Client: The target is the bacterial circadian clock protein KaiB: MSTIKLRLYIAGRTATAEKAIRNLHRIASELEQRGEELDIEVNDVLERPQLAEDERILAAPLLIKKLPPPVRRIVGDLSEQEKILIGIDLVTDKGSGDEEA

The starting antibody Fv, numbered sequentially along each chain, is: VH: QVQLVQSGAEVKKPGASVKVSCKASGYNNLLGTIHWVRQAPGQGLEWMGYIIPVFGETKYAQNFQDRVTMTRDTSISTAYMELSRLRSDDTAVYYCARSDSPVRLFGRVYWGQGTTVTVSS VL: DIVMSQSPSSLSASVGDRVTITCKSSQSLYNSRAKKNYLAWYQQKPGKSPKLLIYWASRLESGVPDRFSGSGSGTDFTLTISSLQPEDFATYYCQQQLSGHTFGQGTKLEIK

Computed backbone of the complex, before any changes:
């Protein structure tokens, strides 16, 4: 029953960043509907440049799942919700036709 | 840490409209939901609705559906609630509340200081 | 809409007392997909904005003293203050968050 800790890092409010924010909102809504407790932030590294150094951010948008371990990182606009959930290790990649979204 | 600062007190006549603003300052989490809740003098809390700023999507309580409009301007991190055709029983303190939850008012929640709206002839 | 009923409407208690406040909903607040009851408890002191105490019926909000606890399931819920402190003078509201966000009518807790 641990909190899922997600951080999205953007570099200005570009079209790709806006899409990533919208897609993160959809992902967060799905996780919450599954009963997960969330700690989610969206941070702009142009407003807070120290974050880019601290998190070693080389590309944006960047999603980092910090908790639960292990840490996972995904670059891009976060399209394809199921692939994102698998890529941050919150859904198993089992090829079952009855797997939920 | 988010702070929500609301616009100042308003005095209105019956039949007018009021528009209350709610500006987020400090660390600006661009994800979340903004709710509006009011409290008439000596009365309990009444949920009015929410807006999801990233989509502009709203949901209104049934008894406000015809009179309330919730909007936002993401460029200045500000949400608005407009209530039209005011009546004396709309006299209340109006609160905005931001939740880090995508659609629900729970988890980490931040409240504005409240805006007193007085409707009198 | 889901109707929320609180009882009592007011009560008086002494510092150190154990206090319970109950809340009943017109429909079950249990969401089977989430396996959670979508009920919250708020504290409001005069002239102040509400403060979240408990969500998901029993989960304590960060920074809230552990003398506060929530219990219950389905339609019946209880807020408990295990050892009442002077700063706990307030009005307490339950709120369903399953369909809309309806509040109970409130319970005014007076100390002594």
């Amino acid at each position: 029953m641990s909190t899922i800790k997600l951080r999205l890092y953007i570099a200005g409010r570009t079209a790709t960043a806006e899409k990533a924010i919208r897609n993160l909102h959809r992902i967060a809504s799905e996780l919450e509907q599954r009963g997960e407790e969330l700690d989610i932030e969206v941070n702009d590294v142009l407003e807070r440049p120290q974050l880019a150094e601290d998190e070693r951010i080389l590309a944006a948008p960047l999603l980092i799942k910090k908790l639960p371990p292990p840490v996972r990182r995904i670059v891009g606009d976060l399209s394809e919700q199921e692939k994102i959930l698998i890529g941050i290790d919150l859904v198993t990649d089992k090829g079952s036709g009855d797997e939920e979204a | 840490q988010v702070q929500l600062v609301q616009s100042g007190a308003e005095v209105k006549k019956p039949g007018a409209s009021v528009k209350v603003s709610c500006k987020a300052s400090g660390y600006n989490n661009l994800l979340g939901t903004i709710h509006w809740v009011r409290q008439a003098p000596g009365q309990g809390l009444e949920w009015m609705g929410y807006i999801i700023p990233v989509f502009g999507e709203t949901k209104y309580a049934q008894n406000f559906q015809d009179r309330v409009t919730m909007t936002r301007d993401t460029s200045i991190s500000t949400a608005y609630m407009e209530l039209s055709r005011l009546r004396s029983d709309d006299t209340a303190v109006y609160y905005c509340a931001r939740s880090d939850s995508p659609v629900r008012l729970f988890g980490r929640v931040y409240w504005g200081q409240g805006t007193t709206v007085t409707v009198s002839s | 809409d889901i109707v929320m009923s609180q009882s009592p409407s007011s009560l008086s208690a002494s510092v150190g007392d154990r206090v319970t406040i109950t809340c009943k909903s017109s429909q079950s607040l249990y969401n089977s997909r989430a396996k959670k009851n979508y009920l919250a408890w708020y504290q409001q002191k005069p002239g102040k904005s509400p403060k979240l105490l408990i969500y998901w019926a029993s989960r304590l909000e960060s920074g809230v003293p552990d003398r506060f606890s929530g219990s219950g399931s389905g339609t019946d819920f209880t807020l408990t203050i295990s050892s009442l402190q002077p700063e706990d003078f307030a009005t307490y509201y339950c709120q369903q968050q399953l369909s809309g966000h309806t509040f109970g009518q409130g319970t005014k807790l007076e100390i002594k």

All structures and outcomes here are computed predictions, with no binding measurements behind them.

The first round pairs heavy-chain V54H with light-chain A34T. What happens?

Consultant: Predicted affinity decreases sharply. Heavy-chain Val54 rests against KaiB Ile21 and His25; histidine leaves His25 and hydrogen-bonds to target Arg13 and Glu18. Light-chain Thr34 loses alanine's backbone hydrogen bond to target Gln33, and neighbouring Arg33 loses its polar contacts. Either mutation could be responsible, and the start remains the running best.

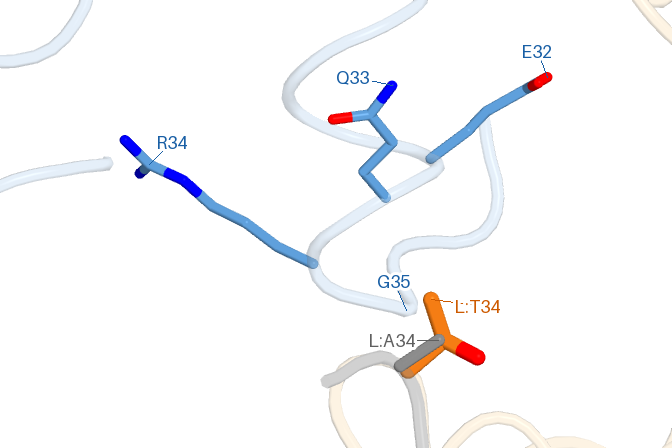
Light-chain A34T beside KaiB Glu32 to Gly35, with the old side chain gray, the new one orange and target residues blue. The close-ups each come from a single predicted structure, whose polar contacts are dashed; only those that persist from model to model count as bonds in the text.

Client: What about light-chain W56Y?

Consultant: Predicted affinity is about the same. Tryptophan only grazes KaiB Gly35 and Glu36, and tyrosine grazes just Glu36, so little seems at stake. Tryptophan stays.

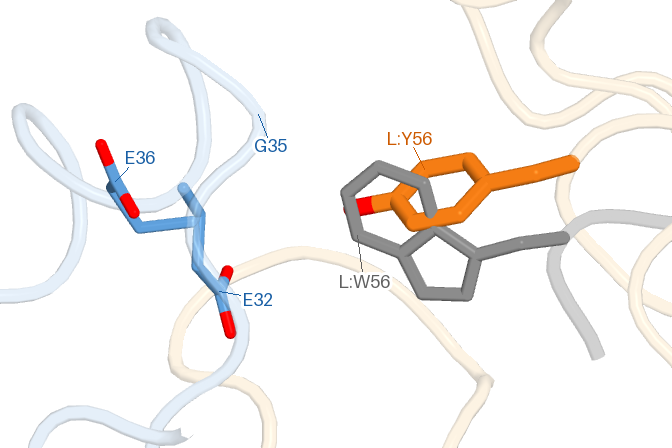
Light-chain W56Y with KaiB Glu32, Gly35 and Glu36.

Client: And light-chain W56H?

Consultant: Predicted binding holds level, so it isn't kept. The smaller ring brushes KaiB Glu37 instead, suggesting that this position tolerates different aromatic rings.

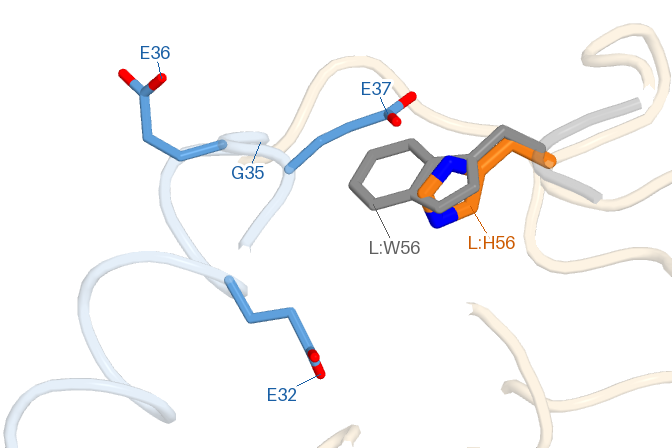
Light-chain W56H with KaiB Glu32 and Gly35 to Glu37.

Client: How does heavy-chain Y27F fare?

Consultant: It is predicted to bind about as tightly as the start, which stays. Removing the hydroxyl costs the ring its contact with KaiB Glu41. Elsewhere some packing is lost, perhaps offset by a new salt bridge from heavy-chain Arg104 to target Glu32.

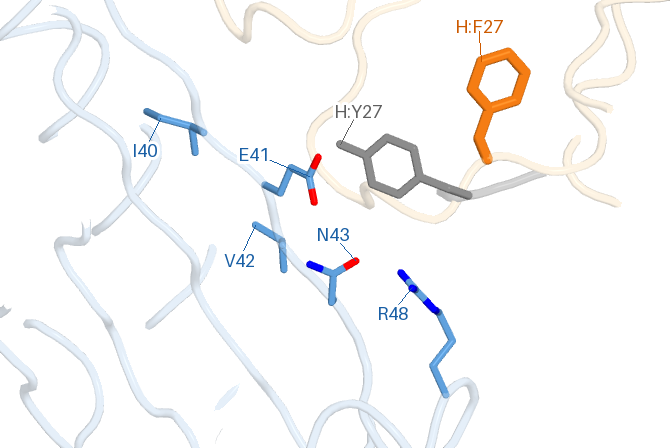
Heavy-chain Y27F with KaiB Ile40 to Asn43 and Arg48.

Client: What does heavy-chain V103K do?

Consultant: Predicted affinity increases, making this the running best. In CDR-H3, both valine and lysine only skim KaiB Glu32, so the contacts don't explain the gain. A positive charge near that acidic residue may help.

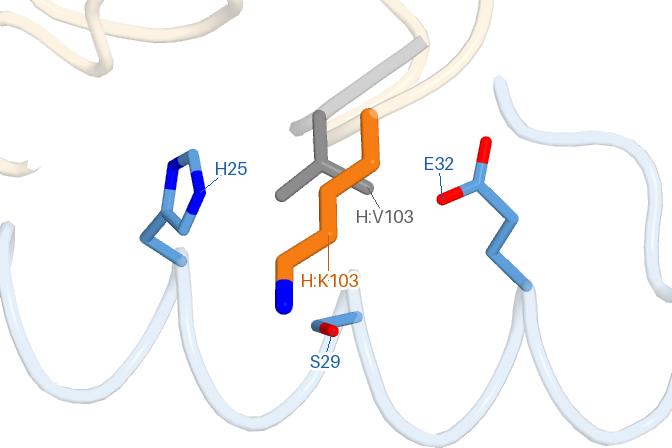
Heavy-chain V103K with KaiB His25, Ser29 and Glu32.

Client: With that lysine carried forward, what about heavy-chain D100N?

Consultant: There is little change in predicted affinity. Aspartate has no stable target contact, and neutral asparagine only just reaches KaiB Ile40. The running best stands.

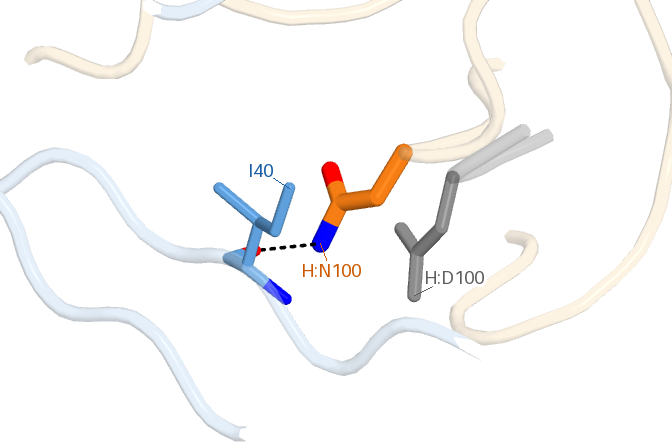
Heavy-chain D100N with KaiB Ile40.

Client: And heavy-chain R104K?

Consultant: Predicted binding is essentially unchanged, and arginine stays. Both side chains are positive and make only glancing contact with KaiB Glu32.

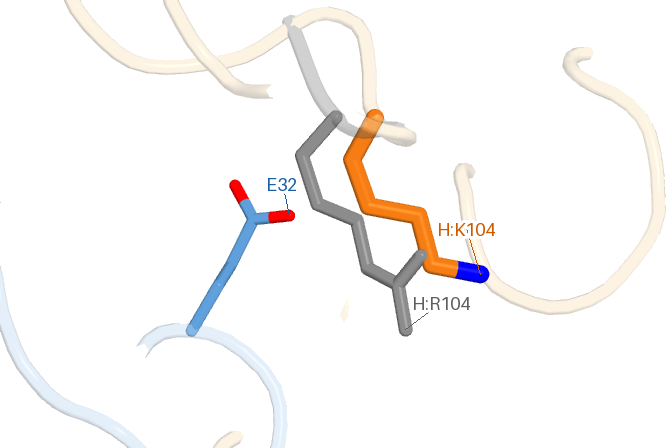
Heavy-chain R104K with KaiB Glu32.

Client: Suppose heavy-chain S101R comes with light-chain Y38K?

Consultant: That variant is predicted to bind more weakly and is dropped. Heavy-chain Ser101 hydrogen-bonds to KaiB Glu32. Arginine trades this for packing, a bond to the target's Glu36 backbone and a salt bridge with its Glu37. Light-chain Lys38 loses tyrosine's faint contact with target Glu32. More contacts need not mean a better design, though neither mutation is isolated.

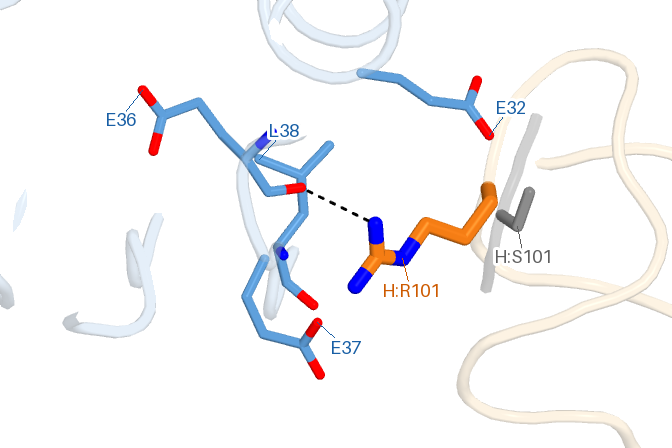
Heavy-chain S101R with KaiB Glu32 and Glu36 to Leu38.

Client: What about heavy-chain N28E and F106S together?

Consultant: Predicted affinity decreases, so neither is kept. Heavy-chain Asn28 lies against KaiB Glu41, whereas glutamate merely brushes target Val42. Serine loses the contact that heavy-chain Phe106 makes with target Glu32. Charge repulsion or lost aromatic packing could each contribute.

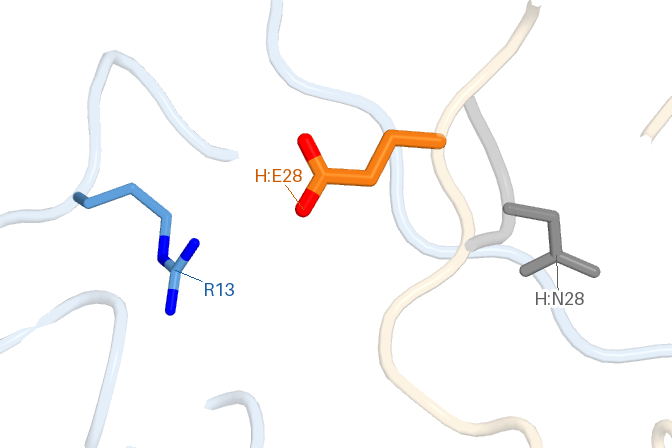
Heavy-chain N28E with KaiB Arg13, the old binder superimposed on the new pose.

Client: How does light-chain A34Q do?

Consultant: It is predicted to bind far more weakly and is discarded. In the running best, alanine sits lightly against KaiB Glu32 to Gly35. Glutamine may be too large there, but the complex cannot be modelled reliably, so its contacts are unknown.

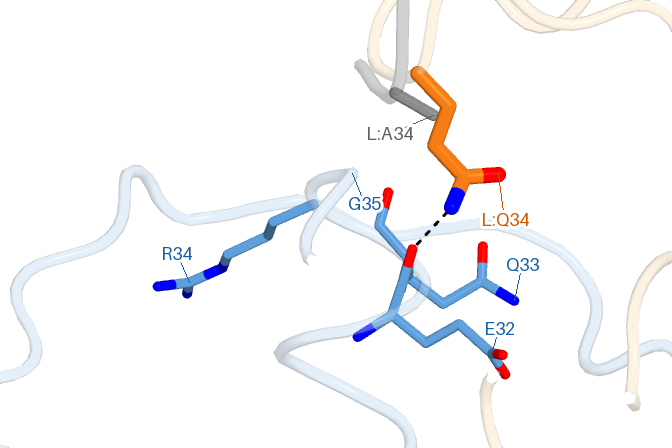
Light-chain A34Q with KaiB Glu32 to Gly35.

Client: And heavy-chain P102N with light-chain A34F?

Consultant: Predicted affinity decreases steeply, and both are dropped. Heavy-chain Pro102 nestles against KaiB Ala28, Ser29 and Glu32, while the variant has no trustworthy placement to compare. Losing proline may matter, but every round enlarging light-chain Ala34 has fared badly, which suggests limited room.

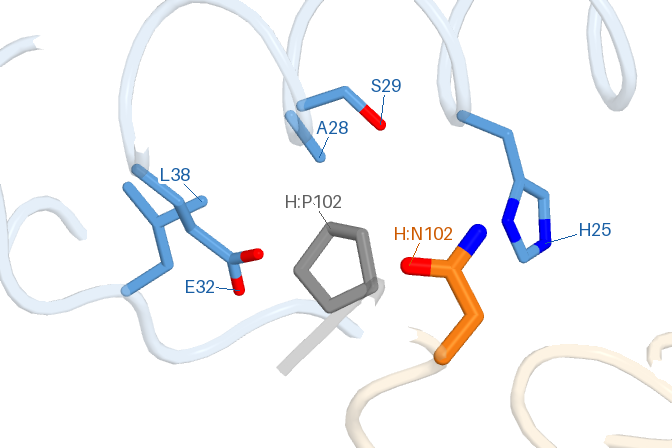
Heavy-chain P102N with KaiB His25, Ala28, Ser29, Glu32 and Leu38.

Client: What comes of heavy-chain V54T?

Consultant: The design is predicted to bind more weakly, so valine stays. Threonine keeps the contact with KaiB Ile21 but exchanges His25 for Arg22. Since the two side chains are similar in shape, this helix face probably prefers a nonpolar partner.

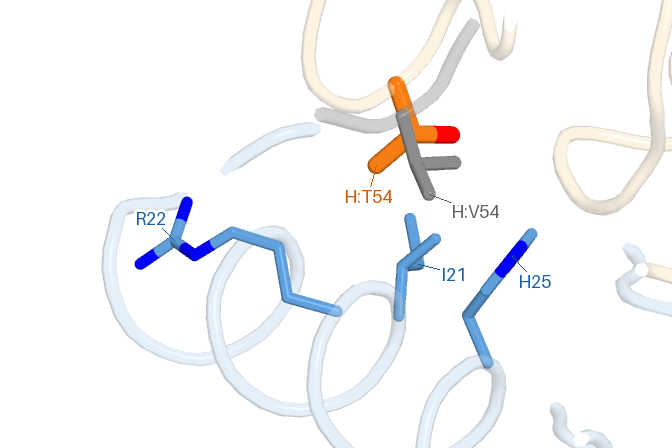
Heavy-chain V54T with KaiB Ile21, Arg22 and His25.

Client: What about light-chain R33F?

Consultant: Predicted affinity decreases, and arginine stays. It forms a salt bridge with KaiB Glu30 and a hydrogen bond to Gln33, though it lies near the target's positive Arg34. Phenylalanine simply leans on target Gln33 and Arg34, and a rigid ring may suit this polar patch poorly.

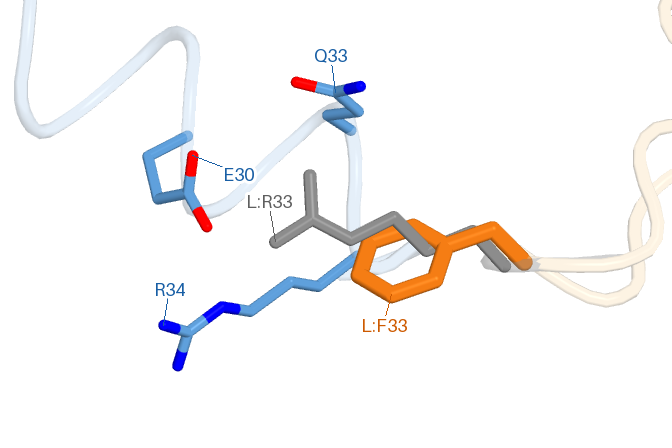
Light-chain R33F with KaiB Glu30, Gln33 and Arg34.

Client: And heavy-chain L31Y?

Consultant: This is predicted to bind more tightly and becomes the running best. The CDR-H1 leucine touches KaiB Leu24 and His25 on a helix, and Ile40 and Val42 on a strand. Tyrosine keeps these and reaches Ala28, probably filling the space more fully. Heavy-chain Thr74 also gains a backbone hydrogen bond to target Arg13.

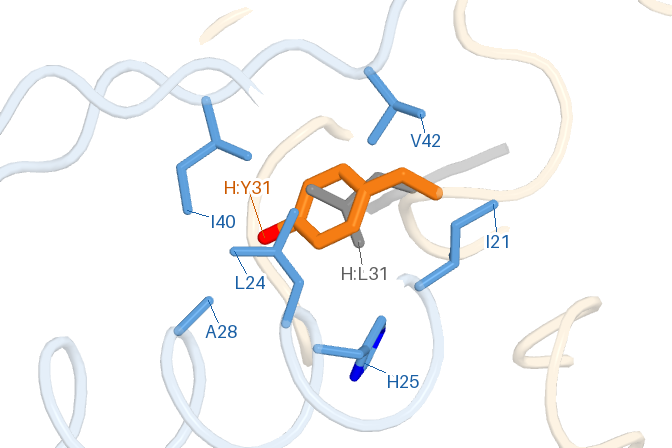
Heavy-chain L31Y with KaiB Ile21, Leu24, His25, Ala28, Ile40 and Val42.

Client: From there, what do heavy-chain Y31F and K103V do?

Consultant: Together they decrease predicted affinity, so neither is kept. Phenylalanine touches the same KaiB residues as tyrosine, and valine, like lysine, hardly meets target Glu32. Undoing the earlier lysine gain could account for this, leaving the hydroxyl's value unsettled.

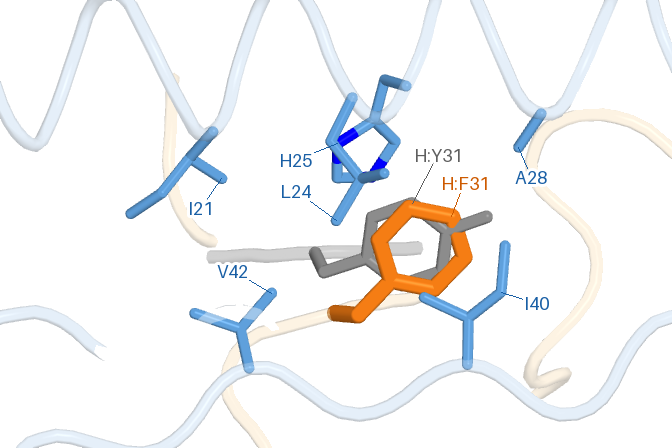
Heavy-chain Y31F with KaiB Ile21, Leu24, His25, Ala28, Ile40 and Val42.

Client: How about heavy-chain N29F with D100N?

Consultant: Predicted affinity increases, and both join the running best. Heavy-chain position 29 has no lasting target contact before or after. Heavy-chain Asn100 hydrogen-bonds to the backbone of KaiB Ile40, which aspartate only grazes, and heavy-chain Tyr31 gains contact with target Ile21. An amide can donate a hydrogen bond where a carboxylate cannot, but D100N alone made little difference earlier, so the credit goes to the pair.

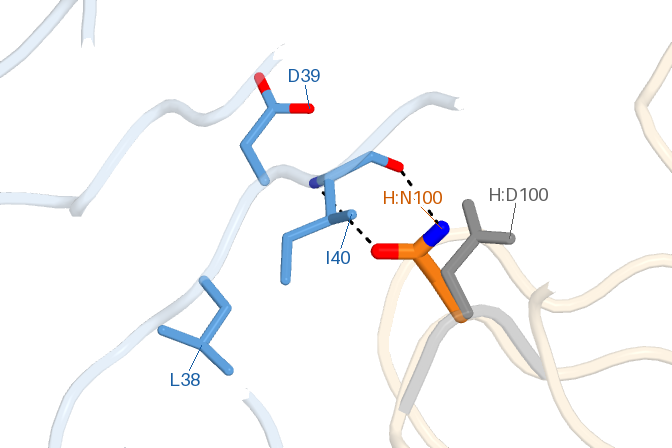
Heavy-chain D100N with KaiB Leu38, Asp39 and Ile40.

Client: What happens with heavy-chain G32E and light-chain R33S?

Consultant: Predicted affinity hardly moves, and the running best stands. Heavy-chain position 32 swaps a marginal contact with KaiB His25 for one with Ile40. Light-chain Ser33 gives up arginine's bonds to target Glu30 and Gln33, but also removes the like charge near Arg34. These effects may cancel.

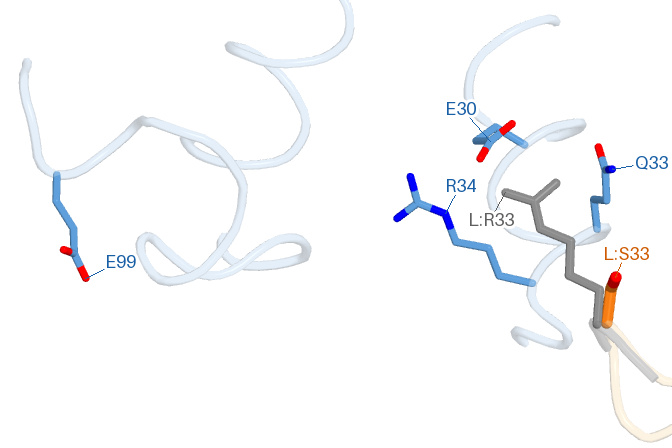
Light-chain R33S with KaiB Glu30, Gln33, Arg34 and Glu99.

Client: And light-chain R33L?

Consultant: It is predicted to bind about equally well and isn't adopted. Leucine rests against KaiB Gln33 without arginine's polar bonds. The salt bridge therefore looks dispensable here, and phenylalanine's earlier cost may reflect its shape or the different background.

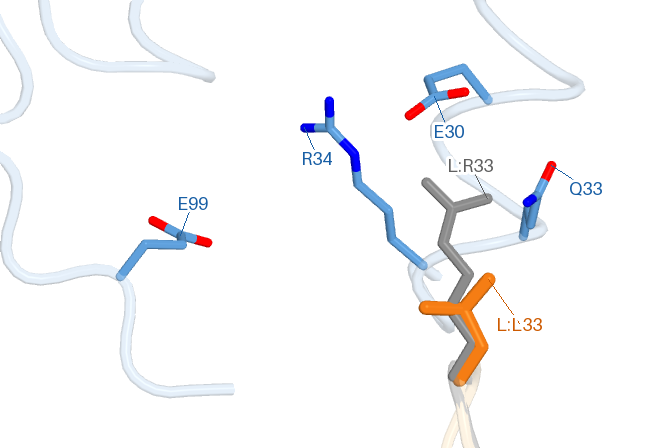
Light-chain R33L with KaiB Glu30, Gln33, Arg34 and Glu99.

Client: Which design is best overall?

Consultant: The one carrying heavy-chain N29F, L31Y, D100N and V103K. It has a confidently modelled interface and is predicted to bind far more tightly than the start: VH: QVQLVQSGAEVKKPGASVKVSCKASGYNFLYGTIHWVRQAPGQGLEWMGYIIPVFGETKYAQNFQDRVTMTRDTSISTAYMELSRLRSDDTAVYYCARSNSPKRLFGRVYWGQGTTVTVSS VL: DIVMSQSPSSLSASVGDRVTITCKSSQSLYNSRAKKNYLAWYQQKPGKSPKLLIYWASRLESGVPDRFSGSGSGTDFTLTISSLQPEDFATYYCQQQLSGHTFGQGTKLEIK

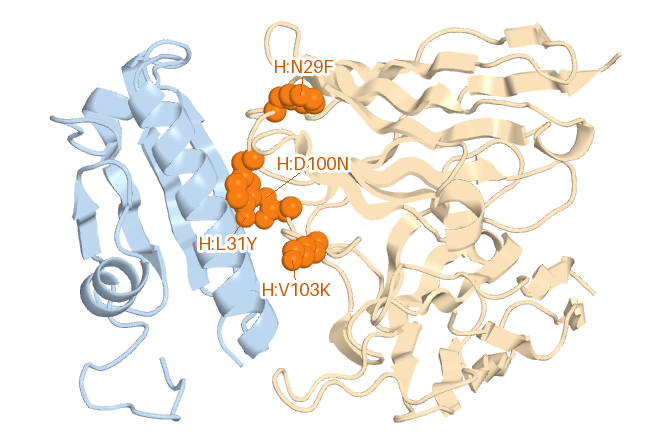
The final complex, with KaiB pale blue, the antibody pale orange and side chains differing from the start as orange spheres.

Client: So what does KaiB want from a binder?

Consultant: The predictions favor nonpolar and aromatic packing along the target helix from Ile21 to Glu32. Heavy-chain Tyr31 spans that helix and the adjoining strand, supported by heavy-chain Val54, Phe55 and Pro102. In CDR-H3, they favor Lys103 near target Glu32, which heavy-chain Ser101 and Phe106 contact. They also favor heavy-chain Asn100, bonded to the target's Ile40 backbone, in combination with heavy-chain Phe29.

Acidic target residues meet polar partners in the model: Asp39 and Glu41 pair with heavy-chain Arg108, and Glu37 with light-chain Tyr55 and Arg59, though no round tests those partners.

Light-chain position 34 appears to need a small residue, while light-chain 56 accepts other rings and light-chain 33 accepts arginine or leucine. The predictions argue against bulk at light-chain 34, phenylalanine at light-chain 33 and polar side chains at heavy-chain 54.